# Designing a nanobody against an HTH domain-containing protein

The target, an HTH domain-containing protein from the Terrabacteria group: MRGDRLLSILLQLQAGGRLTAPKLADRLEVSERTIHRDVEALSGAGVPVCAERGRGGRIALLDDVLFLYDRC

The starting nanobody, numbered sequentially along its chain: QVQLQESGGGLVQPGGSLRLSCAASGRTSSRDFRSWFRQAPGKEREFVAVAGWRIRITFYADSVQGRFTVSRDDAKNTVYLQMNSLKPEDTAVYYCAITPPESLSLEKAYWGQGTQVTVSS

Structure prediction before any mutation:
């Protein structure tokens, strides 16, 4: 179920901090493309998730809704 | 160290509504995720909905999107699942779960005992 995977991504980011798409893809046994699509879905649902641009860019949850201290 | 009590299940006709409650007691964290799952006889447990407590997000399984709504009452440390337009395929035992902030998987979640929802004429 896609919802299970989205929740698993949230758990990984909350516990592990900043992770790359390849790392998440490996842990969740899906493609990097799937991870990017899931992060977009989380962002579309209002989850304060961000991703650095480029290959190797890190994905993170922003605990503070004032994105003043954390750069995407 | 966390206890969960689901309530509000029952028998309802197709098209009807129910509201499930999940009251948490013990040591909870604002960083927990609160979620609903369900399991029909002979099937695997399936994700229904999640709410973050500190991170104010909700998302739903496609099969319930637009019919079910998660809400919360911070003072009662309780999460609710409002189920509308119920269908026979929604028949299942509904579980709530709390996933603590250090957990990497649902295997380390705290689970309630479940509440039966039956949708039948």
């Amino acid at each position: 179920m896609r919802g299970d995977r989205l929740l698993s991504i949230l758990l990984q980011l909350q516990a592990g901090g900043r992770l790359t798409a390849p790392k998440l893809a490996d842990r969740l046994e899906v493609s990097e493309r799937t991870i990017h699509r899931d992060v977009e879905a989380l962002s579309g649902a209002g989850v304060p998730v961000c991703a650095e641009r480029g290959r190797g860019g890190r994905i993170a949850l922003l605990d503070d809704v004032l994105f003043l201290y954390d750069r995407c | 160290q966390v206890q969960l009590q689901e309530s509000g299940g029952g028998l309802v006709q197709p098209g009807g509504s129910l509201r499930l409650s999940c009251a948490a007691s013990g040591r909870t964290s604002s960083r927990d995720f609160r979620s609903w799952f369900r399991q029909a006889p002979g099937k695997e447990r399936e994700f229904v909905a999640v709410a973050g407590w500190r991170i104010r997000i909700t998302f739903y399984a496609d099969s319930v999107q637009g019919r079910f709504t998660v809400s919360r009452d911070d003072a009662k440390n309780t999460v609710y699942l409002q189920m509308n337009s119920l269908k026979p395929e929604d028949t299942a035992v509904y579980y709530c779960a709390i996933t603590p902030p250090e957990s990497l998987s649902l295997e380390k979640a705290y689970w309630g005992q479940g509440t039966q929802v039956t949708v039948s004429s």

All structures and binding changes here are computed predictions, not experimental observations.

## Candidate 1

What does F59R + P101I + L106Y do to the starting design?

Predicted binding is weaker, and the candidate is dropped. The binder's CDR2 residue Phe59 rests on target Gly3, Leu6, Leu7, Leu10 and Leu42. Charged arginine plausibly suits this greasy patch poorly, but the new pose is uncertain and the two CDR3 substitutions may contribute.

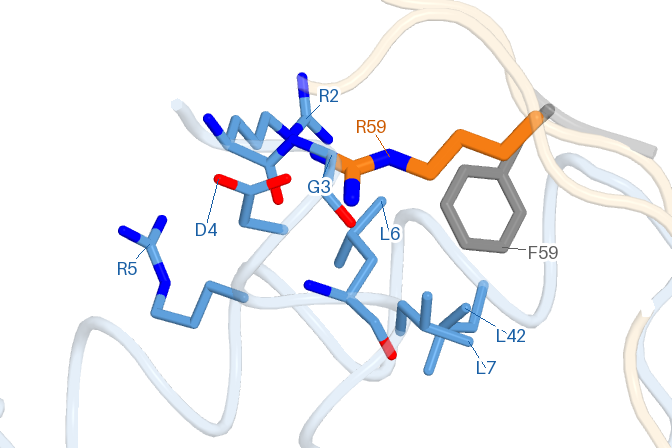
F59R, overlaid on the earlier pose near target Leu6, Leu7 and Leu42, with the old side chain gray, the new orange and target residues blue. In every panel, a dashed line is a polar contact in that particular model; a bond that most other predictions lack is treated as absent in the text.

## Candidate 2

How does L104T fare in CDR3?

Predicted binding is essentially unchanged, so the starting design remains the current lead. Leu104 only grazes target Leu11, Gln12 and Ala15, while threonine settles against Gln12. A large hydrophobic side chain seems unnecessary here.

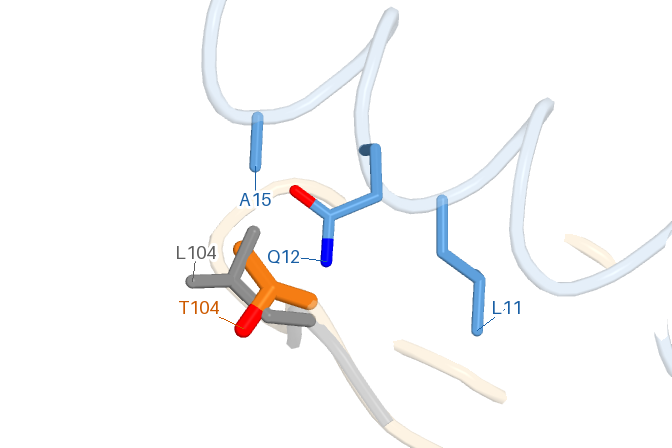
L104T beside target Leu11, Gln12 and Ala15.

## Candidate 3

What happens with F59Y, which adds a hydroxyl?

Predicted binding holds steady, and Phe59 stays. Tyrosine keeps target Leu6 and reaches Ala45 but gives up phenylalanine's other partners. A new salt bridge from binder Arg54 to target Asp63 may offset that loss.

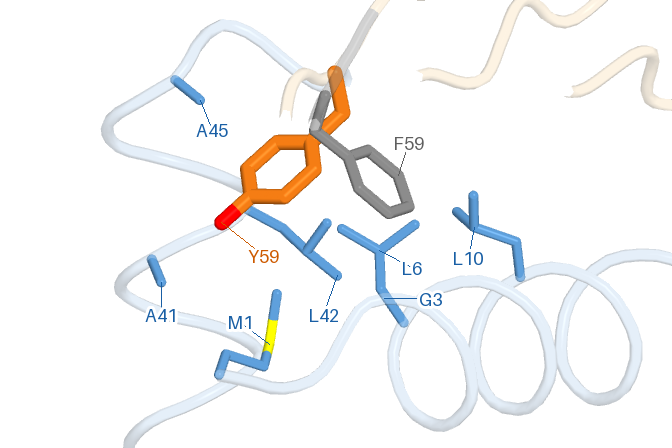
F59Y among target Leu6, Leu10, Leu42 and Ala45.

## Candidate 4

What is the effect of R54L in CDR2?

Predicted binding is stronger, making this the current lead. Arg54 hardly reaches target Asp63, whereas leucine lies against it. That is an unusual pairing, so the benefit may be indirect: the binder's framework Phe47 gains a backbone hydrogen bond with target Asp4 and contact with Leu7, though some other contacts disappear.

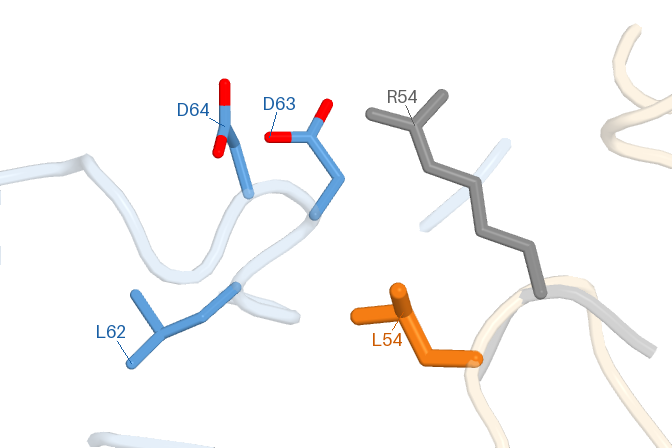
R54L near target Leu62, Asp63 and Asp64.

## Candidate 5

How does the current lead respond to R56Y + P101Y?

Predicted binding is much weaker, and both substitutions are discarded. In the current lead, Arg56 of CDR2 hydrogen-bonds to the target's Gly46 backbone and touches Pro48, while binder Pro101 meets target Gln14. The rings may crowd these sites, though no reliable pose is available to check.

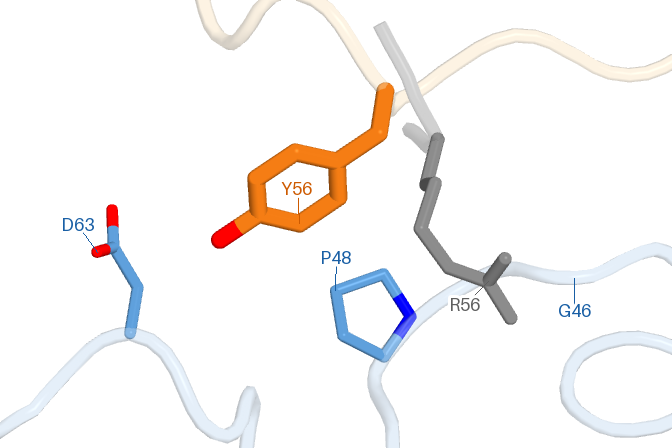
R56Y near target Gly46, Pro48 and Asp63.

## Candidate 6

What comes of F33L + L104M + L106F?

The set gives weaker predicted binding and is not kept. In CDR1, Phe33 covers target Leu10, Leu11 and Gln14; in CDR3, Leu104 meets target Gln12 and Ala15, and Leu106 meets Leu7 and Leu11. The replacements are all hydrophobic, suggesting that shape matters too, but the model cannot place this candidate confidently.

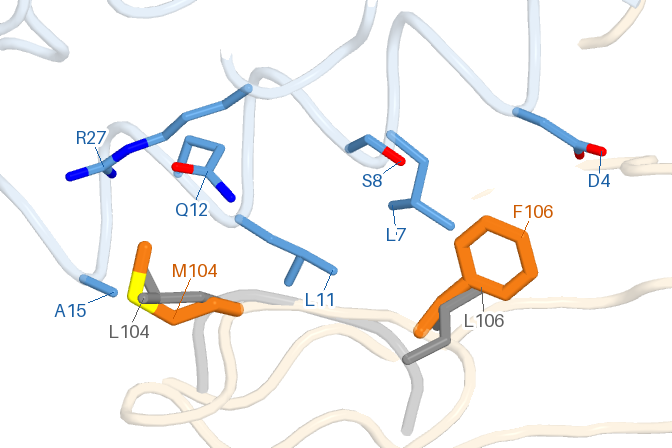
L104M + L106F near target Leu7, Leu11, Gln12 and Ala15.

## Candidate 7

Does R56V + P101K change anything?

Predicted binding is weaker, so the current lead stands. Valine still touches target Pro48 but cannot make arginine's hydrogen bond to Gly46. Lysine merely brushes target Gln14 and Ala15, where proline sat against Gln14. Either loss could matter.

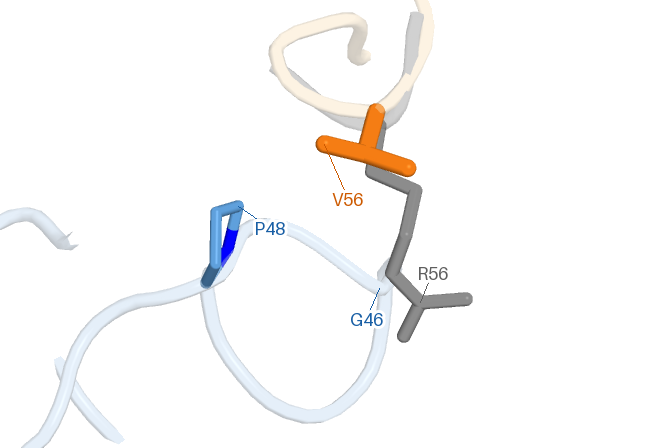
R56V beside target Gly46 and Pro48.

## Candidate 8

Where does G52Q + I55R + L104T take the design?

Predicted binding is stronger, and all three are carried forward. Binder Gly52 and Ile55 have no steady target contact beforehand. Now Gln52 hydrogen-bonds to target Gln14, while Arg55 hydrogen-bonds to Gln14 and the Leu62 backbone, lies against Pro48 and Leu61, and forms a salt bridge with Asp63.

Binder Thr104 retains the backbone hydrogen bond with target Gln12. Since L104T alone was neutral earlier, the CDR2 pair is the likelier source of the gain, even though binder Arg56 loses its hydrogen bond.

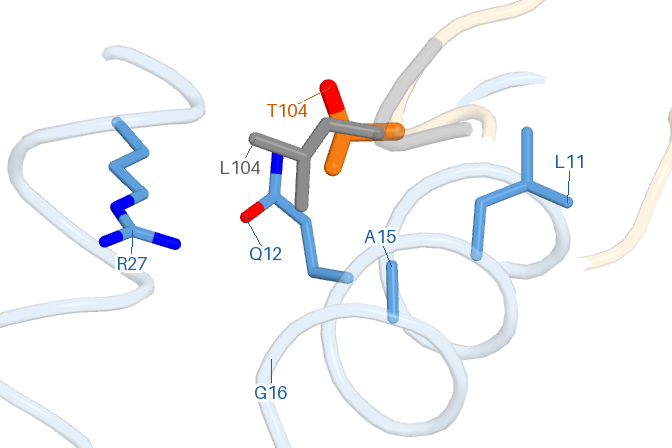
L104T near target Leu11, Gln12 and Ala15.

## Candidate 9

What follows from F59L + L106I?

The pair brings stronger predicted binding and joins the current lead. Binder Phe59 by now touches only target Leu6, whereas leucine reaches Leu42 as well. Binder Ile106 preserves the contact with target Leu7. A flexible aliphatic side chain may fit better at 59, although neither substitution is tested alone.

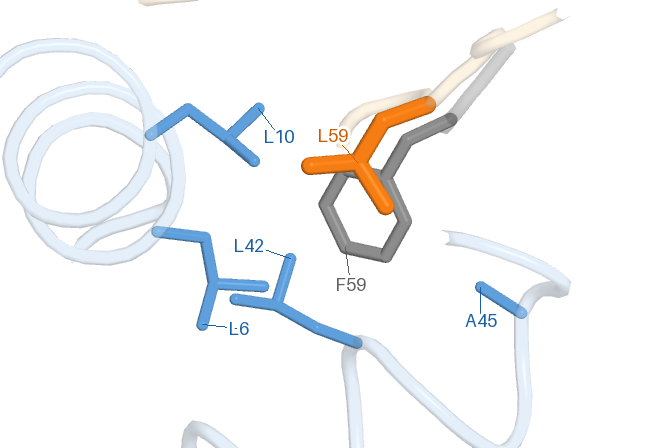
F59L among target Leu6, Leu10, Leu42 and Ala45.

## Candidate 10

How does CDR3 take T99L + S103A?

Predicted binding is stronger, so this becomes the current lead. Leu99 contacts target Leu11, as threonine did, and Ala103 stays at the fringe of Leu11 and Ala15, like serine. These contacts do not explain the gain, though removing hydroxyls beside a leucine may help.

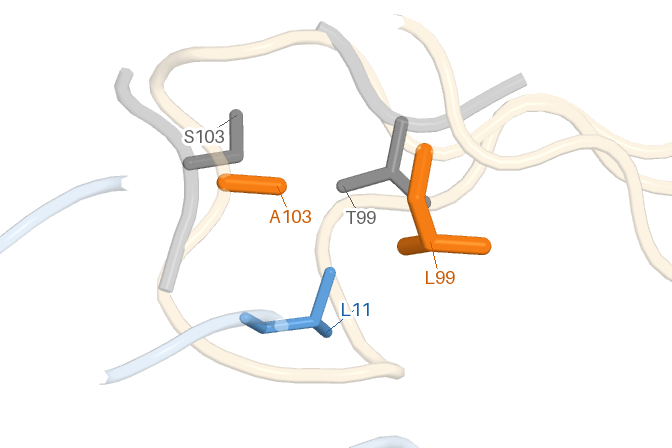
T99L + S103A beside target Leu11.

## Candidate 11

What about F33E + I57Y?

Predicted binding becomes much weaker, and the pair is rejected. Glutamate puts a charge where binder Phe33 covers target Leu10 and Leu11. Tyrosine adds bulk where CDR2's Ile57 fits against target Val47 and Pro48. Both are plausible problems, but the resulting pose is uncertain.

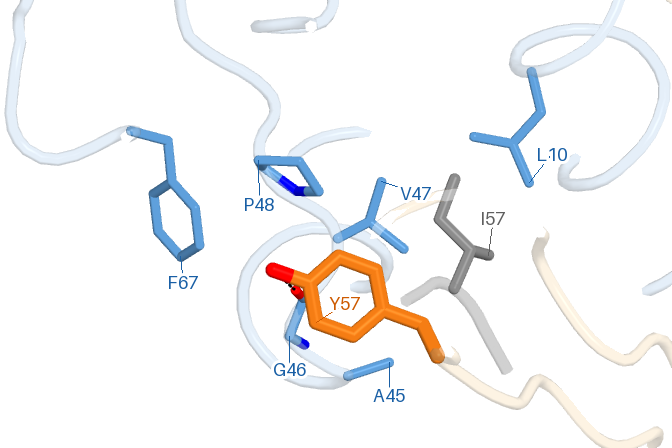
I57Y near target Leu10, Val47 and Pro48.

## Candidate 12

What does R55N + P101Q deliver?

Weaker predicted binding leaves the current lead in place. Asn55 hydrogen-bonds to target Asp63 but loses arginine's salt bridge and its reach to Gln14, Pro48, Leu61 and Leu62. Binder Gln101 is as peripheral as proline, which points toward position 55 as the cause.

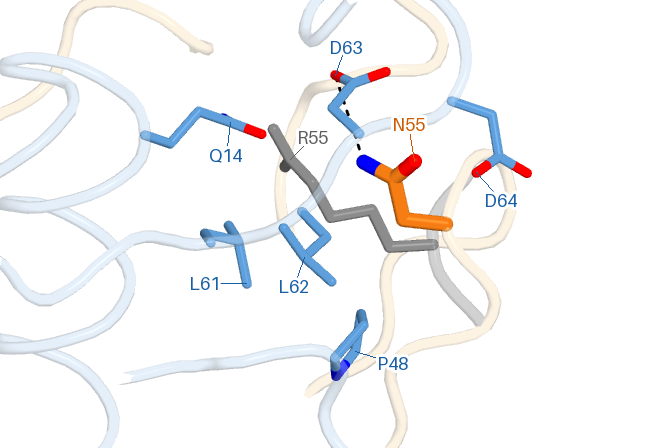
R55N among target Gln14, Pro48, Leu61, Leu62 and Asp63.

## Candidate 13

How does F33S perform by itself?

Predicted binding is weaker, and Phe33 is retained. Serine hydrogen-bonds to target Gln14 but no longer covers Leu10 and Leu11. Binder Arg31, Gln52 and Arg55 also lose their hydrogen bonds to Gln14, suggesting that the ring supports the surrounding polar network.

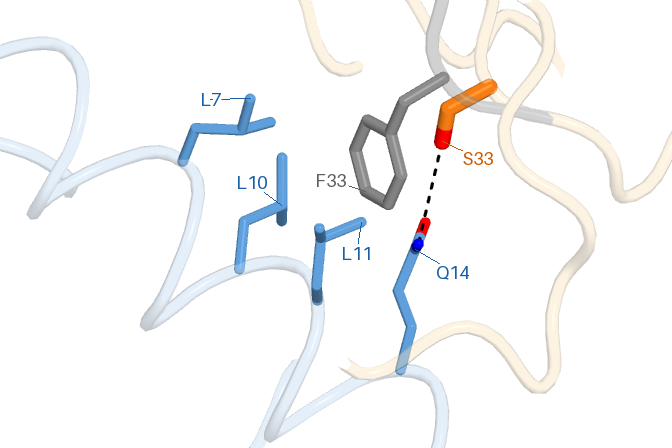
F33S near target Leu7, Leu10, Leu11 and Gln14.

## Candidate 14

What difference does L99I + S105N make in CDR3?

Predicted binding barely moves, and neither is adopted. Ile99 touches target Leu7 as well as Leu11, but binder Ile106 loses target Asp4 and Leu7, perhaps an even trade. Binder Asn105, like serine, only skims target Leu11.

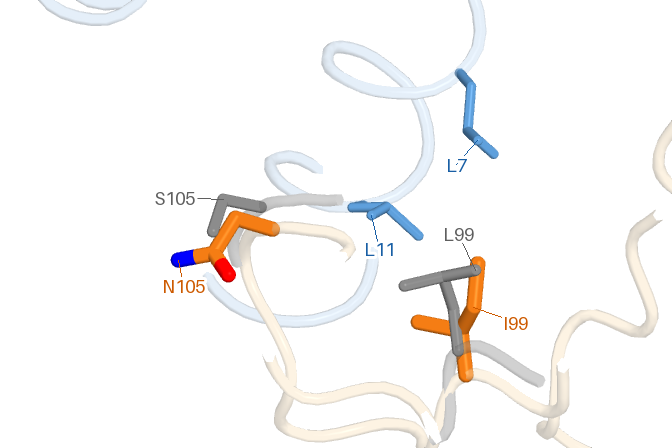
L99I + S105N beside target Leu7 and Leu11.

## Candidate 15

How does V50W + I57Q play out in CDR2?

The result is much weaker predicted binding, so both are abandoned. Tryptophan may be too large where Val50 meets target Leu7, and glutamine too polar where Ile57 meets target Val47 and Pro48. Without a trustworthy pose, these remain guesses.

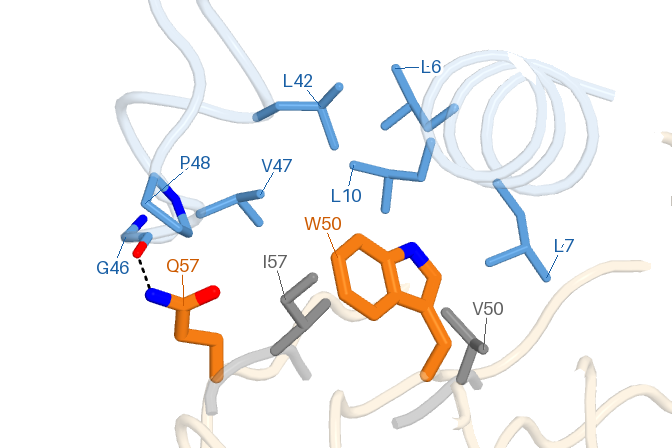
V50W + I57Q near target Leu7, Leu10, Val47 and Pro48.

## Candidate 16

What happens under R55D + L99W + I106T?

Predicted binding is far weaker, and the current lead is unchanged. Asp55 loses arginine's hydrogen bonds and salt bridge, and its charge may repel target Asp63. Binder Trp99 touches target Leu7 and Leu11, while Thr106 keeps Leu7 but loses Asp4. Charge reversal is the main suspect, though it is not isolated.

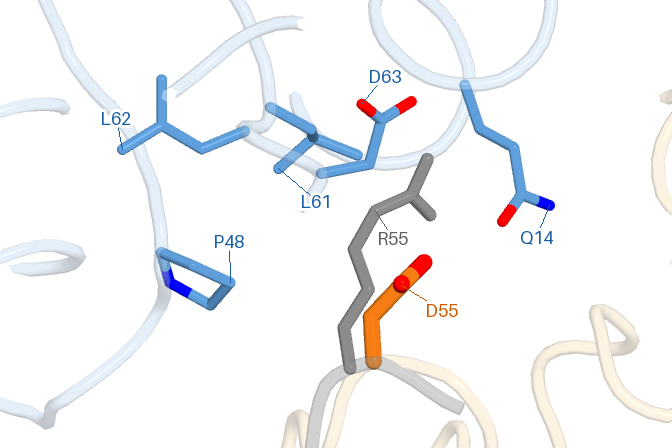
R55D near target Gln14, Pro48, Leu61 and Asp63.

## Candidate 17

What does trimming CDR3 with P101G + T104A do?

Predicted binding stays about level, and the pair is not taken up. Gly101 gains a backbone hydrogen bond with target Gln14, which proline only grazed. Ala104 keeps threonine's backbone hydrogen bond with target Gln12, so that bond appears not to depend on the side chain.

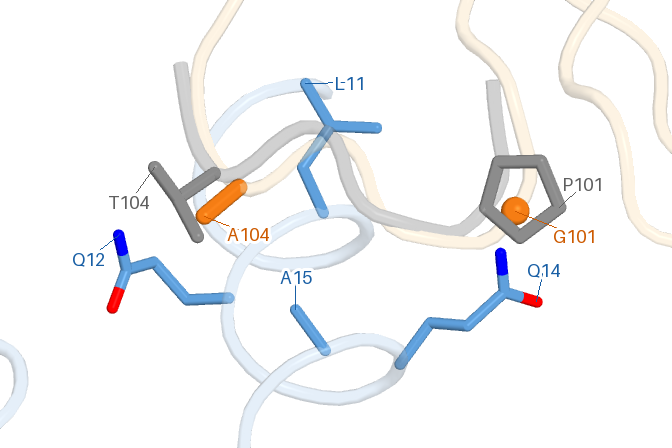
P101G + T104A near target Gln12, Gln14 and Ala15.

## The final design

Candidate 10 is the best overall, combining G52Q + R54L + I55R + F59L + T99L + S103A + L104T + L106I. Its predicted binding is much stronger than the starting design's, and its interface is modelled with confidence.

Its sequence: QVQLQESGGGLVQPGGSLRLSCAASGRTSSRDFRSWFRQAPGKEREFVAVAQWLRRITLYADSVQGRFTVSRDDAKNTVYLQMNSLKPEDTAVYYCAILPPEATSIEKAYWGQGTQVTVSS

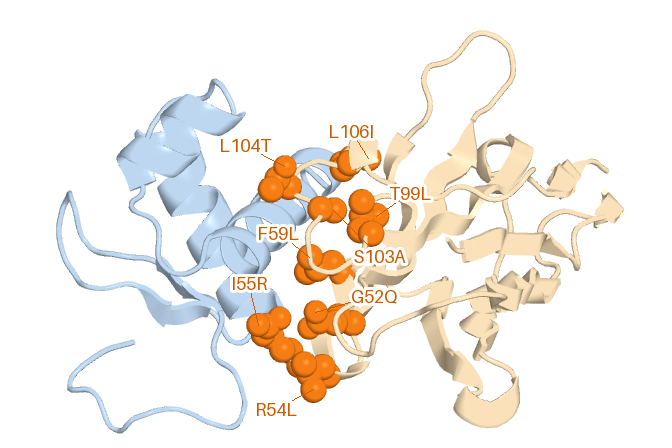
The final complex, with the target pale blue, the binder pale orange and side chains that differ from the start as orange spheres.

## What this target wants from a binder

The predictions favor hydrophobic cover for the target's helical leucines. Binder Phe33 covers Leu10 and Leu11, Leu99 meets Leu11, and Leu59 meets Leu6 and Leu42. Binder Phe37, Phe47, Val50 and Ile106 gather around target Leu7, while Ile57 fits against target Val47 and Pro48.

Beside that patch, they favor polar partners for target Gln14 and Asp63. Binder Arg31 and Arg55 engage both, and Gln52 adds a hydrogen bond to Gln14. Position 55 appears to need a long, positive side chain. Leucine is preferred over arginine at 54, while 104 bonds through its backbone and tolerates small residues.

The clearest thing to avoid is replacing Phe33 with a small polar residue. Evidence from combined substitutions also argues, less firmly, against charge at 33 or 59, short or acidic residues at 55, aromatic bulk at 50, 57 or 106, glutamine at 57, larger residues at 101, and replacing Arg56.